The target was the ADP compounds hydrolase NudE from Gammaproteobacteria.

Target sequence: MKKHIPPEILDAKVVAKSRLFQIEALDLRFSNGEERIYERMKPSGRNAVMVVPVTENGDLLLVREYAAGTERYELGFPKGLIDPGETALEAANRELKEEIGFGAHQLFPLKEVVLAPSYFSSKMTLLLAQDLYPEKLEGDEPEPLELVRWPVAQAEELLSHVDFGEARSITALLLALRELSGR

Starting minibinder sequence: SLSPREEKIYLRALEILINFFRERGLYNREIHKKAVSAALEIAETGGDVEAVAEKYGVTGLDPEVIEKIRELR

Modelled complex:
């Protein structure tokens, strides 16, 4: 059995800063004595949720939202940051209400994932939402999100869709499908 | 439908129950559905937490977990 001893952080310094991003350089000493400088996005302390909503009729509910990094309207599942003092389940239901106008009575955690652990510490809880009920909260998006309905029975076509390329949305879909099948 | 306060109690109670069963390797779809039913009734009626949990088959809860849920009100 291999036991990992994390390196010692000898120093941490912000080496680049913008309005939204801070790049931190870490001076590390590993347990074997090797020293390296690593860089990461300075941890924000905020985590996120992403929710796969499934209607009683067997439809997935997705949104199209502009993503500045790809400069496209990405097709994906409702998601957002967890507010201070909020749990992941509370955030999930709030984001559903804000983005698609439904809450859910059934919120099933699928997995907590990371996007880019080499330099980005934020975690995202993926959830399956069922037993949806109408309830809209006003969101903070600059424009209304386009709601897209997609039959679960046509999930293979969604996986192949050119607009559906975000890794976390793909992972959430696959985990939700596995849960729905009882596997 | 649940009031905002009831919904908060519901979602927090559900998370406590999920975490309890996960920590013990007992969490699955069946217990999840039972926990949802129990958490909804606890939130809607303010009923006795232990009695409501037992009613829906959510059994074996530690007294600490029961008290944690009671404190949500």
């Amino acid at each position: 059995m291999k036991k990992h001893i994390p390196p010692e952080i000898l120093d941490a310094k912000v080496v680049a800063k913008s309005r939204l991003f801070q790049i931190e350089a870490l001076d590390l000493r590993f347990s074997n004595g090797e020293e390296r400088i690593y860089e990461r996005m300075k941890p924000s302390g905020r985590n996120a949720v992403m929710v796969v909503p499934v209607t009683e009729n067997g439809d997935l509910l997705l949104v199209r939202e502009y993503a500045a990094g790809t400069e496209r309207y990405e097709l994906g599942f409702p998601k957002g940051l967890i507010d201070p003092g909020e749990t992941a389940l509370e955030a999930a239901n709030r984001e559903l209400k804000e983005e698609i106008g439904f809450g859910a009575h059934q919120l099933f955690p699928l997995k907590e994932v990371v996007l880019a652990p080499s330099y980005f510490s934020s975690k995202m809880t993926l959830l399956l939402a069922q037993d949806l009920y109408p309830e809209k909260l006003e969101g903070d998006e600059p424009e209304p999100l386009e709601l897209v309905r997609w039959p679960v029975a046509q999930a293979e076509e969604l996986l192949s869709h050119v607009d559906f390329g975000e890794a976390r949305s793909i992972t959430a879909l696959l985990l939700a499908l596995r849960e729905l099948s009882g596997r | 439908s649940l009031s905002p306060r009831e919904e908060k109690i519901y979602l927090r109670a559900l998370e406590i129950l999920i975490n309890f069963f996960r920590e013990r390797g007992l969490y699955n779809r069946e217990i999840h559905k039972k926990a949802v039913s129990a958490a909804l009734e606890i939130a809607e009626t303010g009923g006795d937490v232990e009695a409501v949990a037992e009613k829906y088959g959510v059994t074996g809860l530690d007294p600490e977990v029961i008290e944690k849920i009671r404190e949500l009100r």

All structures and binding effects here, however plausible, were computed rather than measured.

The first variant was Ile18Leu/His32Trp. Ile18, in the binder's first helix, lay against target Pro109, and His32, in the second helix, against target Phe108. The model suggested that the pair left affinity about where it was, so neither mutation was kept. Leu18 still met Pro109, while Trp32 spread across target Gln106, Leu107 and Phe108 and hydrogen-bonded to the Leu107 backbone. Binder Val36 lost touch with Gln106, so gains and losses may have cancelled.

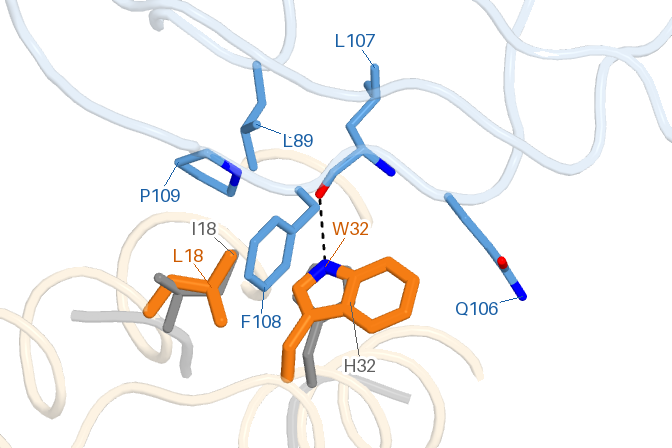
Ile18Leu/His32Trp beside target Gln106, Leu107, Phe108 and Pro109, with old side chains in gray, new ones in orange and target residues in blue. Only one of the repeated predictions is pictured each time, with dashes for its possible hydrogen bonds; only those that persist from model to model count as bonds in the text.

Leu40Met changed a second-helix residue that only grazed target His105. The computed call was better binding, and Met40 entered the parent sequence. The methionine also made only glancing contact with His105, while binder Arg29 traded a hydrogen bond to the target Glu179 backbone for contact with target Gly182. These small changes did not clearly explain the gain.

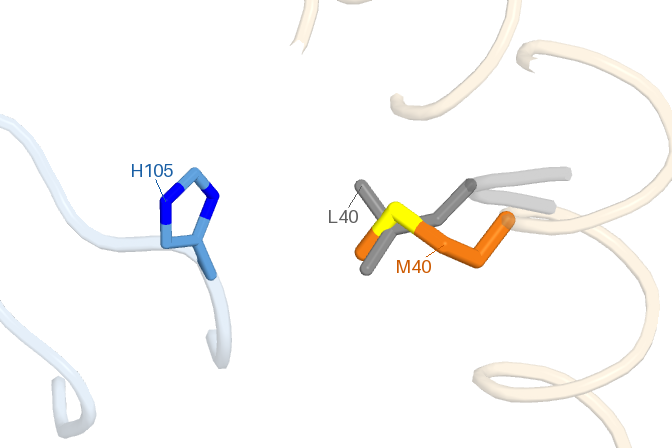
Leu40Met beside target His105.

His32Asn replaced the ring resting on target Phe108 with a small amide. This variant was predicted to be a better binder and was carried forward. Asn32 kept the Phe108 contact and added a hydrogen bond to the target Leu107 backbone. Binder Arg29 settled against Phe108 and regained its bond to the target Glu179 backbone, though it lost its salt bridge to that residue. Asparagine probably suited the site by pairing with the strand's backbone without the bulk of tryptophan.

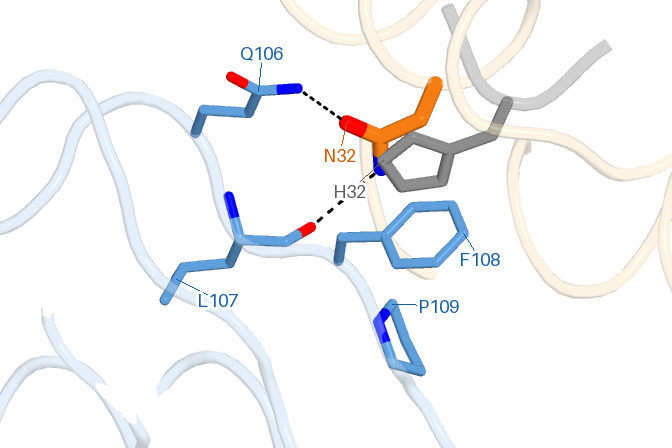
His32Asn with target Gln106, Leu107, Phe108 and Pro109.

Arg29Glu reversed a charge in the second helix, where the arginine lay against target Phe108 and Glu179 and hydrogen-bonded to Gln130 and the Glu179 backbone. The prediction was that the binder may well bind far less avidly, and Arg29 stayed. The model could not place the variant reliably on the target. Glutamate probably failed to replace the arginine's long reach and hydrogen-bond donors, and would have brought a negative charge near Glu179.

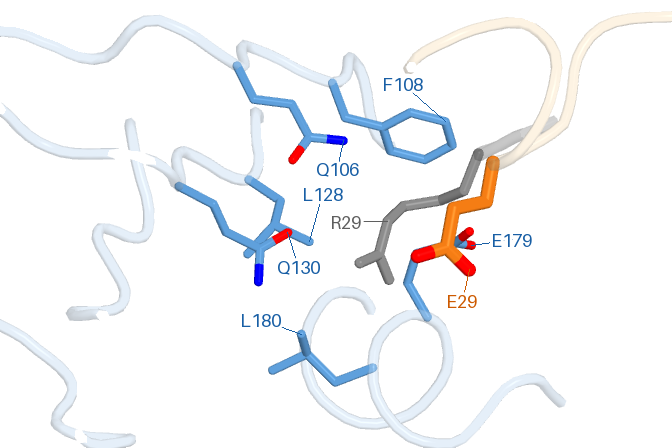
Arg29Glu laid onto the parent's pose, with target Phe108, Gln130 and Glu179.

Leu11Met lengthened a first-helix side chain that touched target Glu90. Under this mutation, the modelled affinity moved sharply downward, and the leucine was retained. Met11 reached target Leu89, Glu90, Asn93 and Leu107, but the whole binder shifted. Its Glu7 lost a salt bridge to target Lys97, its Tyr10 switched backbone partners from target His105 to Leu107, and its Arg29 came near the like-charged target Arg178. The extra contacts apparently came at the expense of the overall fit.

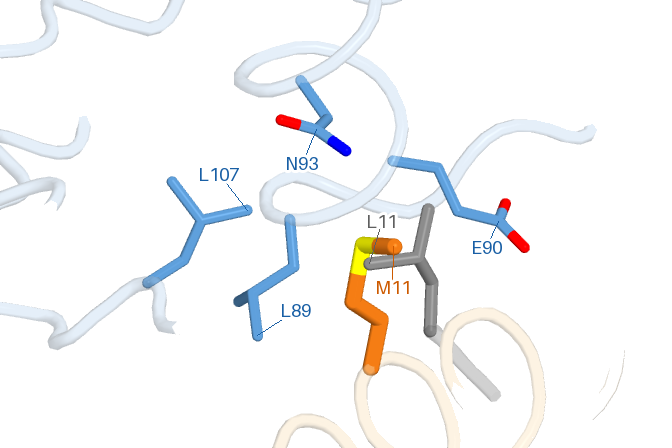
Leu11Met with target Leu89, Glu90, Asn93 and Leu107.

Glu15Leu removed a first-helix carboxylate that hydrogen-bonded to target Thr87 and lay against both Thr87 and Leu89. With it introduced, the predicted affinity fell steeply, and the mutation was dropped. No dependable binding arrangement emerged. These target residues sit where a loop turns into a helix, and the start of a helix often favors a nearby negative charge, which leucine could not supply.

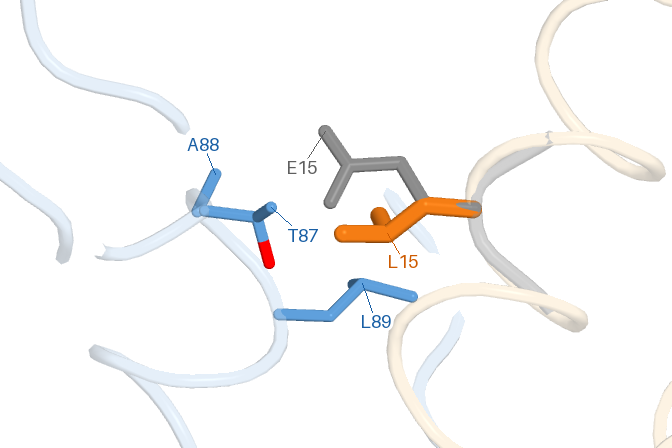
Glu15Leu laid onto the parent's pose, with target Thr87, Ala88 and Leu89.

Arg22Leu altered a residue farther along the first helix that just brushed target Pro109. The model suggested that this left affinity much lower than before, so the parent sequence was unchanged. Leu22 made no consistent contact with the target. Losing so light a touch hardly explained the size of the effect, and the arginine may have mattered through its charge or its role within the binder.

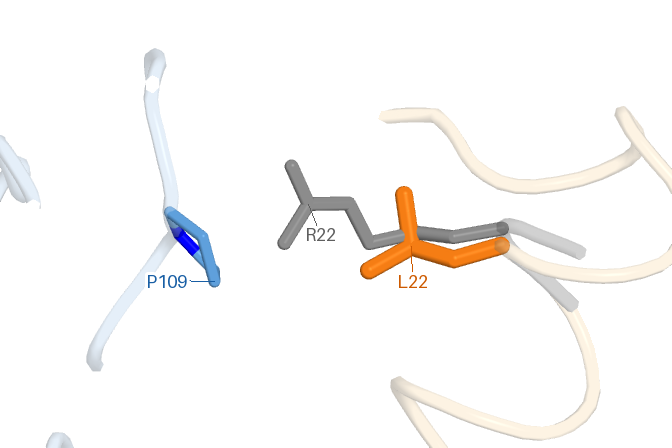
Arg22Leu beside target Pro109.

Glu15Lys put a positive charge in place of the glutamate that contacted target Thr87 and Leu89. The computed call was far worse binding, and the lysine was rejected. Again the model found no trustworthy placement for the binder. Since a hydrophobic and a basic replacement had both fared badly, the site seemed to need an acidic group, and a long polar side chain was not enough.

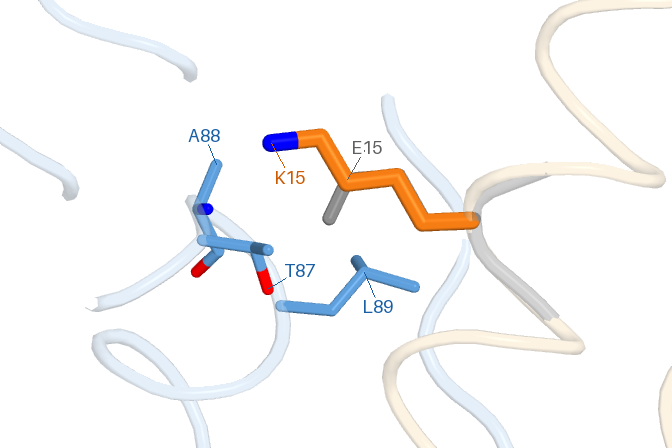
Glu15Lys laid onto the parent's pose, with target Thr87, Ala88 and Leu89.

Tyr27Leu lay in the loop between the binder's first two helices, where the tyrosine leaned on target Phe108. The variant was rated a probable better binder and became the parent sequence. Leu27 touched both Phe108 and Pro109, and binder Val36 gained contact with target His105, although Arg29 lost its bond to the target Glu179 backbone. The branched aliphatic side chain likely fitted this nonpolar patch more closely than the flat ring had.

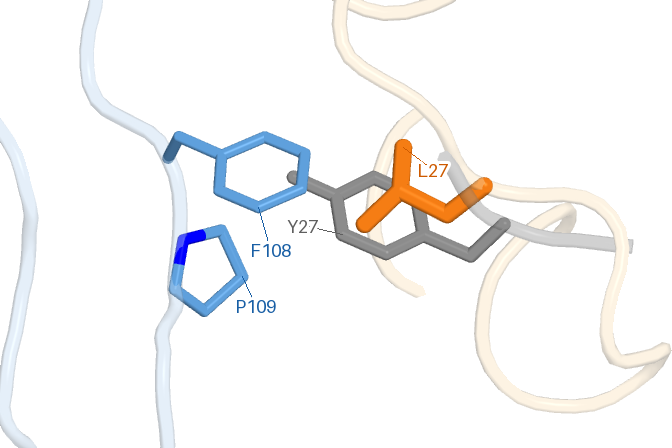
Tyr27Leu with target Phe108 and Pro109.

Leu27Trp placed a large ring where the leucine contacted target Phe108 and Pro109. By the model's estimate, the binder may well bind less avidly with it, and Leu27 was kept. Trp27 touched the same residues, but in the second helix binder Lys33 came away from target Gln106 and Val36 from target His105. The added bulk may have nudged that helix off the target's strand.

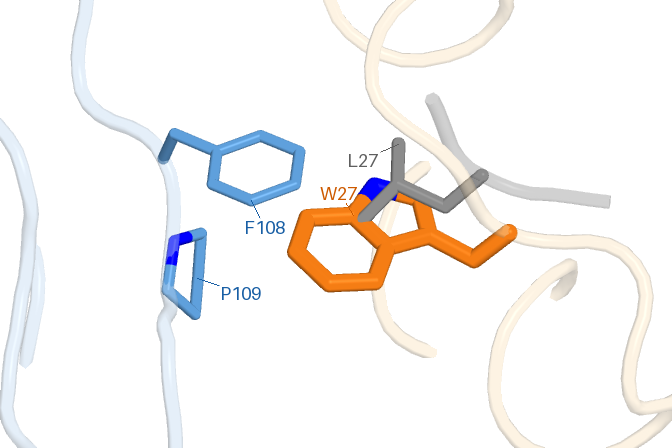
Leu27Trp with target Phe108 and Pro109.

Arg29Glu was then tried in the Leu27 background, where the arginine lay against target Phe108 and Glu179 and hydrogen-bonded to Gln130. Under the mutation, the computed affinity moved far downward, and it was again discarded. This time the complex could be modelled, and Glu29 sat close to Glu179 with none of the arginine's interactions. Binder Val36 also left target His105. The result supported charge repulsion as part of the penalty.

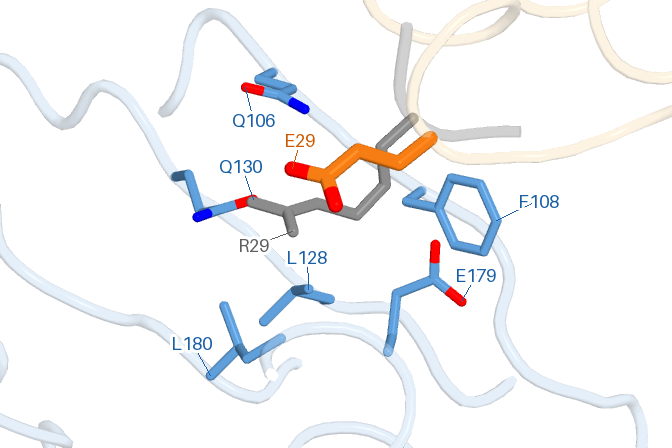
Arg29Glu with target Phe108, Gln130 and Glu179.

Leu27Met/Asn32Lys changed both the loop residue on target Phe108 and Pro109 and the asparagine that touched Phe108 and hydrogen-bonded to target Gln106 and the Leu107 backbone. With the pair introduced, the predicted affinity fell heavily, and neither was adopted. Met27 found no stable partner. Lys32 stayed on Phe108 and formed a salt bridge with target Glu179, but lacked the asparagine's hydrogen bonds, while binder Arg29 lost Phe108 and Gln130. The new salt bridge apparently could not offset these losses, though the blame could not be divided between the mutations.

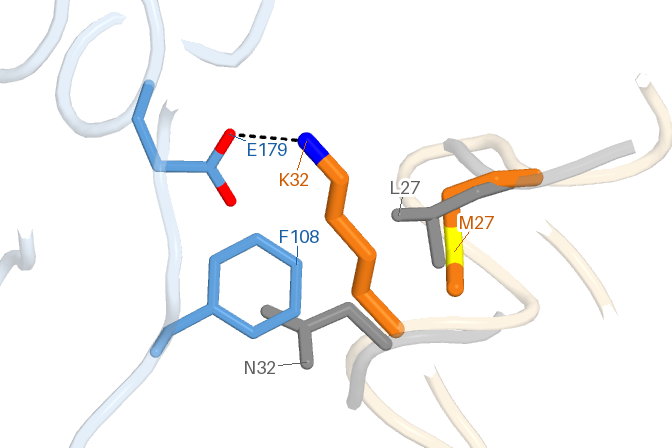
Leu27Met/Asn32Lys with target Phe108 and Glu179, the old binder laid onto the new pose.

Glu7His/Leu11Ser altered two first-helix residues. Glu7 formed a salt bridge with target Lys97 while sitting near the like-charged target Glu135, and Leu11 touched target Glu90. The model suggested that affinity ended up far lower than before, and the parent sequence stood. The binder's position on the target became uncertain. Loss of the charge pair, loss of the leucine's nonpolar bulk, or both could have been responsible.

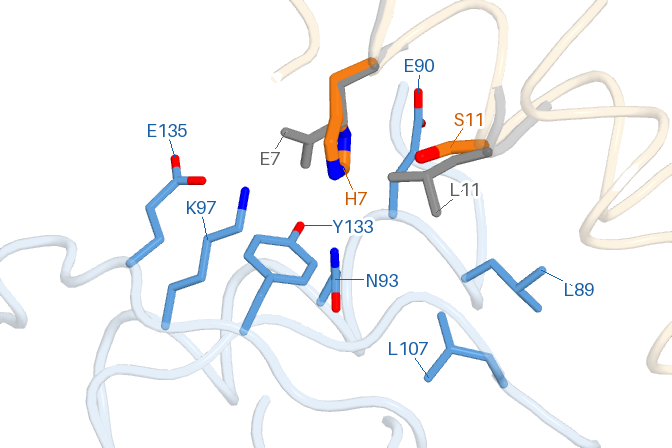
Glu7His/Leu11Ser laid onto the parent's pose, with target Glu90, Asn93, Lys97 and Glu135.

Glu7Phe changed the glutamate alone, removing both its attraction to target Lys97 and its proximity to target Glu135. The computed call was much worse binding, so Glu7 remained. Phe7 lay against target Asn93 and Tyr133 but offered Lys97 no partner. The salt bridge was probably worth more than either the ring contacts or the relief from Glu135.

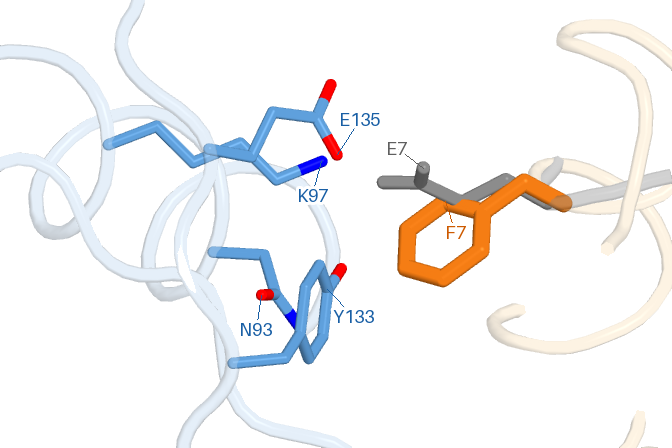
Glu7Phe with target Asn93, Lys97, Tyr133 and Glu135.

Arg29Asn put a short, neutral side chain in place of the arginine spanning target Phe108, Gln130 and Glu179. It was predicted to give a worse binder and was not kept. Asn29 hydrogen-bonded to target Gln106 but reached none of the arginine's partners. The penalty was milder than with glutamate, suggesting that losing the arginine was costly in itself and that a negative charge added to the cost.

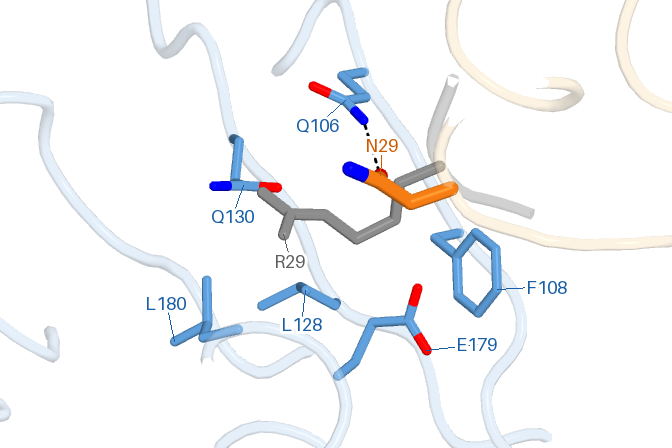
Arg29Asn with target Gln106, Phe108, Gln130 and Glu179.

Tyr10Phe/Glu15Asp trimmed two first-helix side chains. Tyr10 hydrogen-bonded to the target His105 backbone, and Glu15 hydrogen-bonded to target Thr87 while touching Thr87 and Leu89. In the model's view, the binder may well bind more avidly with this pair, and both mutations joined the parent sequence. Phe10 rested against His105, and Asp15 kept contact with Thr87 and Leu89 without the hydrogen bond. Binder Arg29 regained its bond to the target Glu179 backbone, while Asn32 lost its bond to target Gln106 and Val36 left His105. Neither mutation could be credited alone, but position 15 seemed to depend on its negative charge more than on the Thr87 bond.

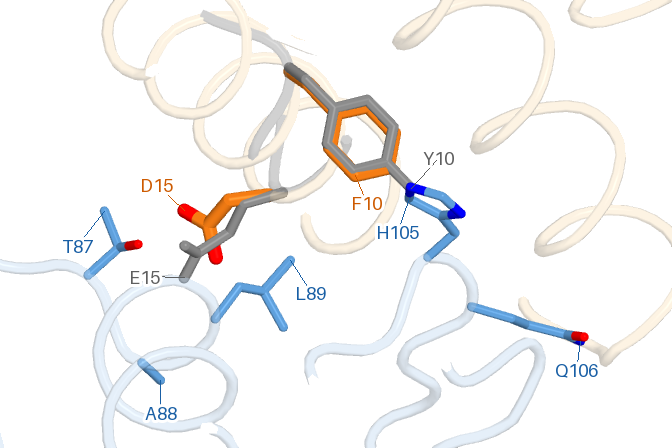
Tyr10Phe/Glu15Asp with target Thr87, Leu89 and His105.

Leu27Val shortened the loop residue that contacted target Phe108 and Pro109. Under this mutation, the predicted affinity moved downward, and the leucine was retained. Val27 reached only Phe108. Binder Arg22 also lost Pro109, and Lys33 and Val36 lost target Gln106, although Glu7 gained a hydrogen bond to target Asn93. Valine was probably too short to cover the patch.

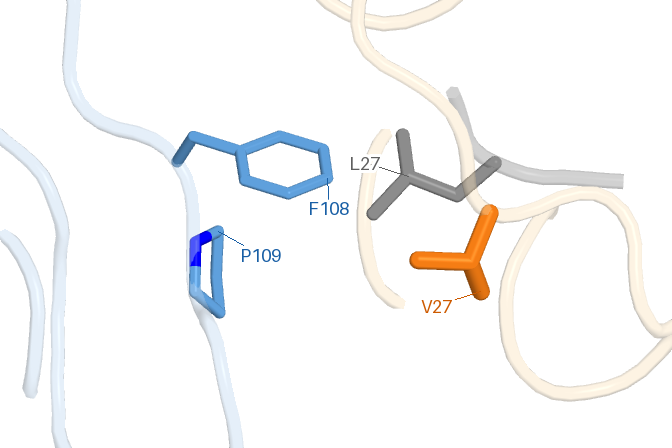
Leu27Val with target Phe108 and Pro109.

The best design overall carried Tyr10Phe/Glu15Asp/Tyr27Leu/His32Asn/Leu40Met. It was predicted to bind far better than the starting design, and its interface was modelled with confidence.

Final sequence: SLSPREEKIFLRALDILINFFRERGLLNREINKKAVSAAMEIAETGGDVEAVAEKYGVTGLDPEVIEKIRELR

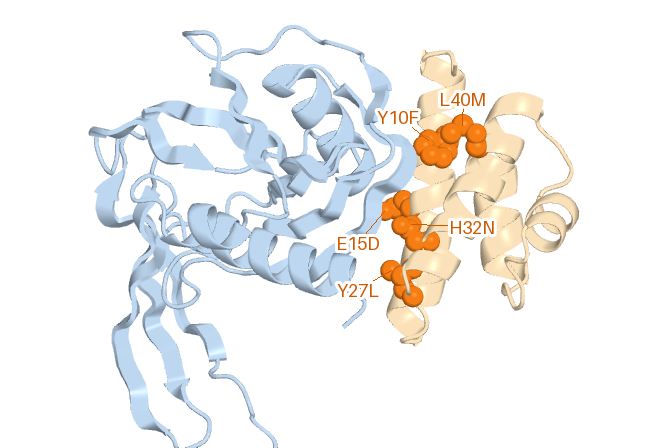
The final complex, with the target in pale blue, the binder in pale orange and the side chains that differ from the start as orange spheres.

Along the binder's first helix, the predictions favored glutamate at position 7, opposite target Lys97, and an acidic residue at 15, beside target Thr87 and Leu89. Leucine suited position 11, and phenylalanine at 10, against target His105, was favored together with Asp15. Arginine was preferred to leucine at 22, for unclear reasons. Binder Arg12, salt-bridged to target Glu90, and Leu14, against target Leu89, also belonged to the interface but were never varied.

In the loop and second helix, the predictions favored a medium-sized branched hydrophobe, leucine, at 27 to cover target Phe108 and Pro109. They also favored arginine at 29 to span target Phe108, Gln130 and Glu179, asparagine at 32 to bond with the target Leu107 backbone, and methionine at 40 near target His105. The changes to avoid were removing the acids at 7 or 15, putting an acid or a short side chain at 29, using a ring or a smaller residue at 27, and using methionine at 11, where extra contacts came with a displaced binder.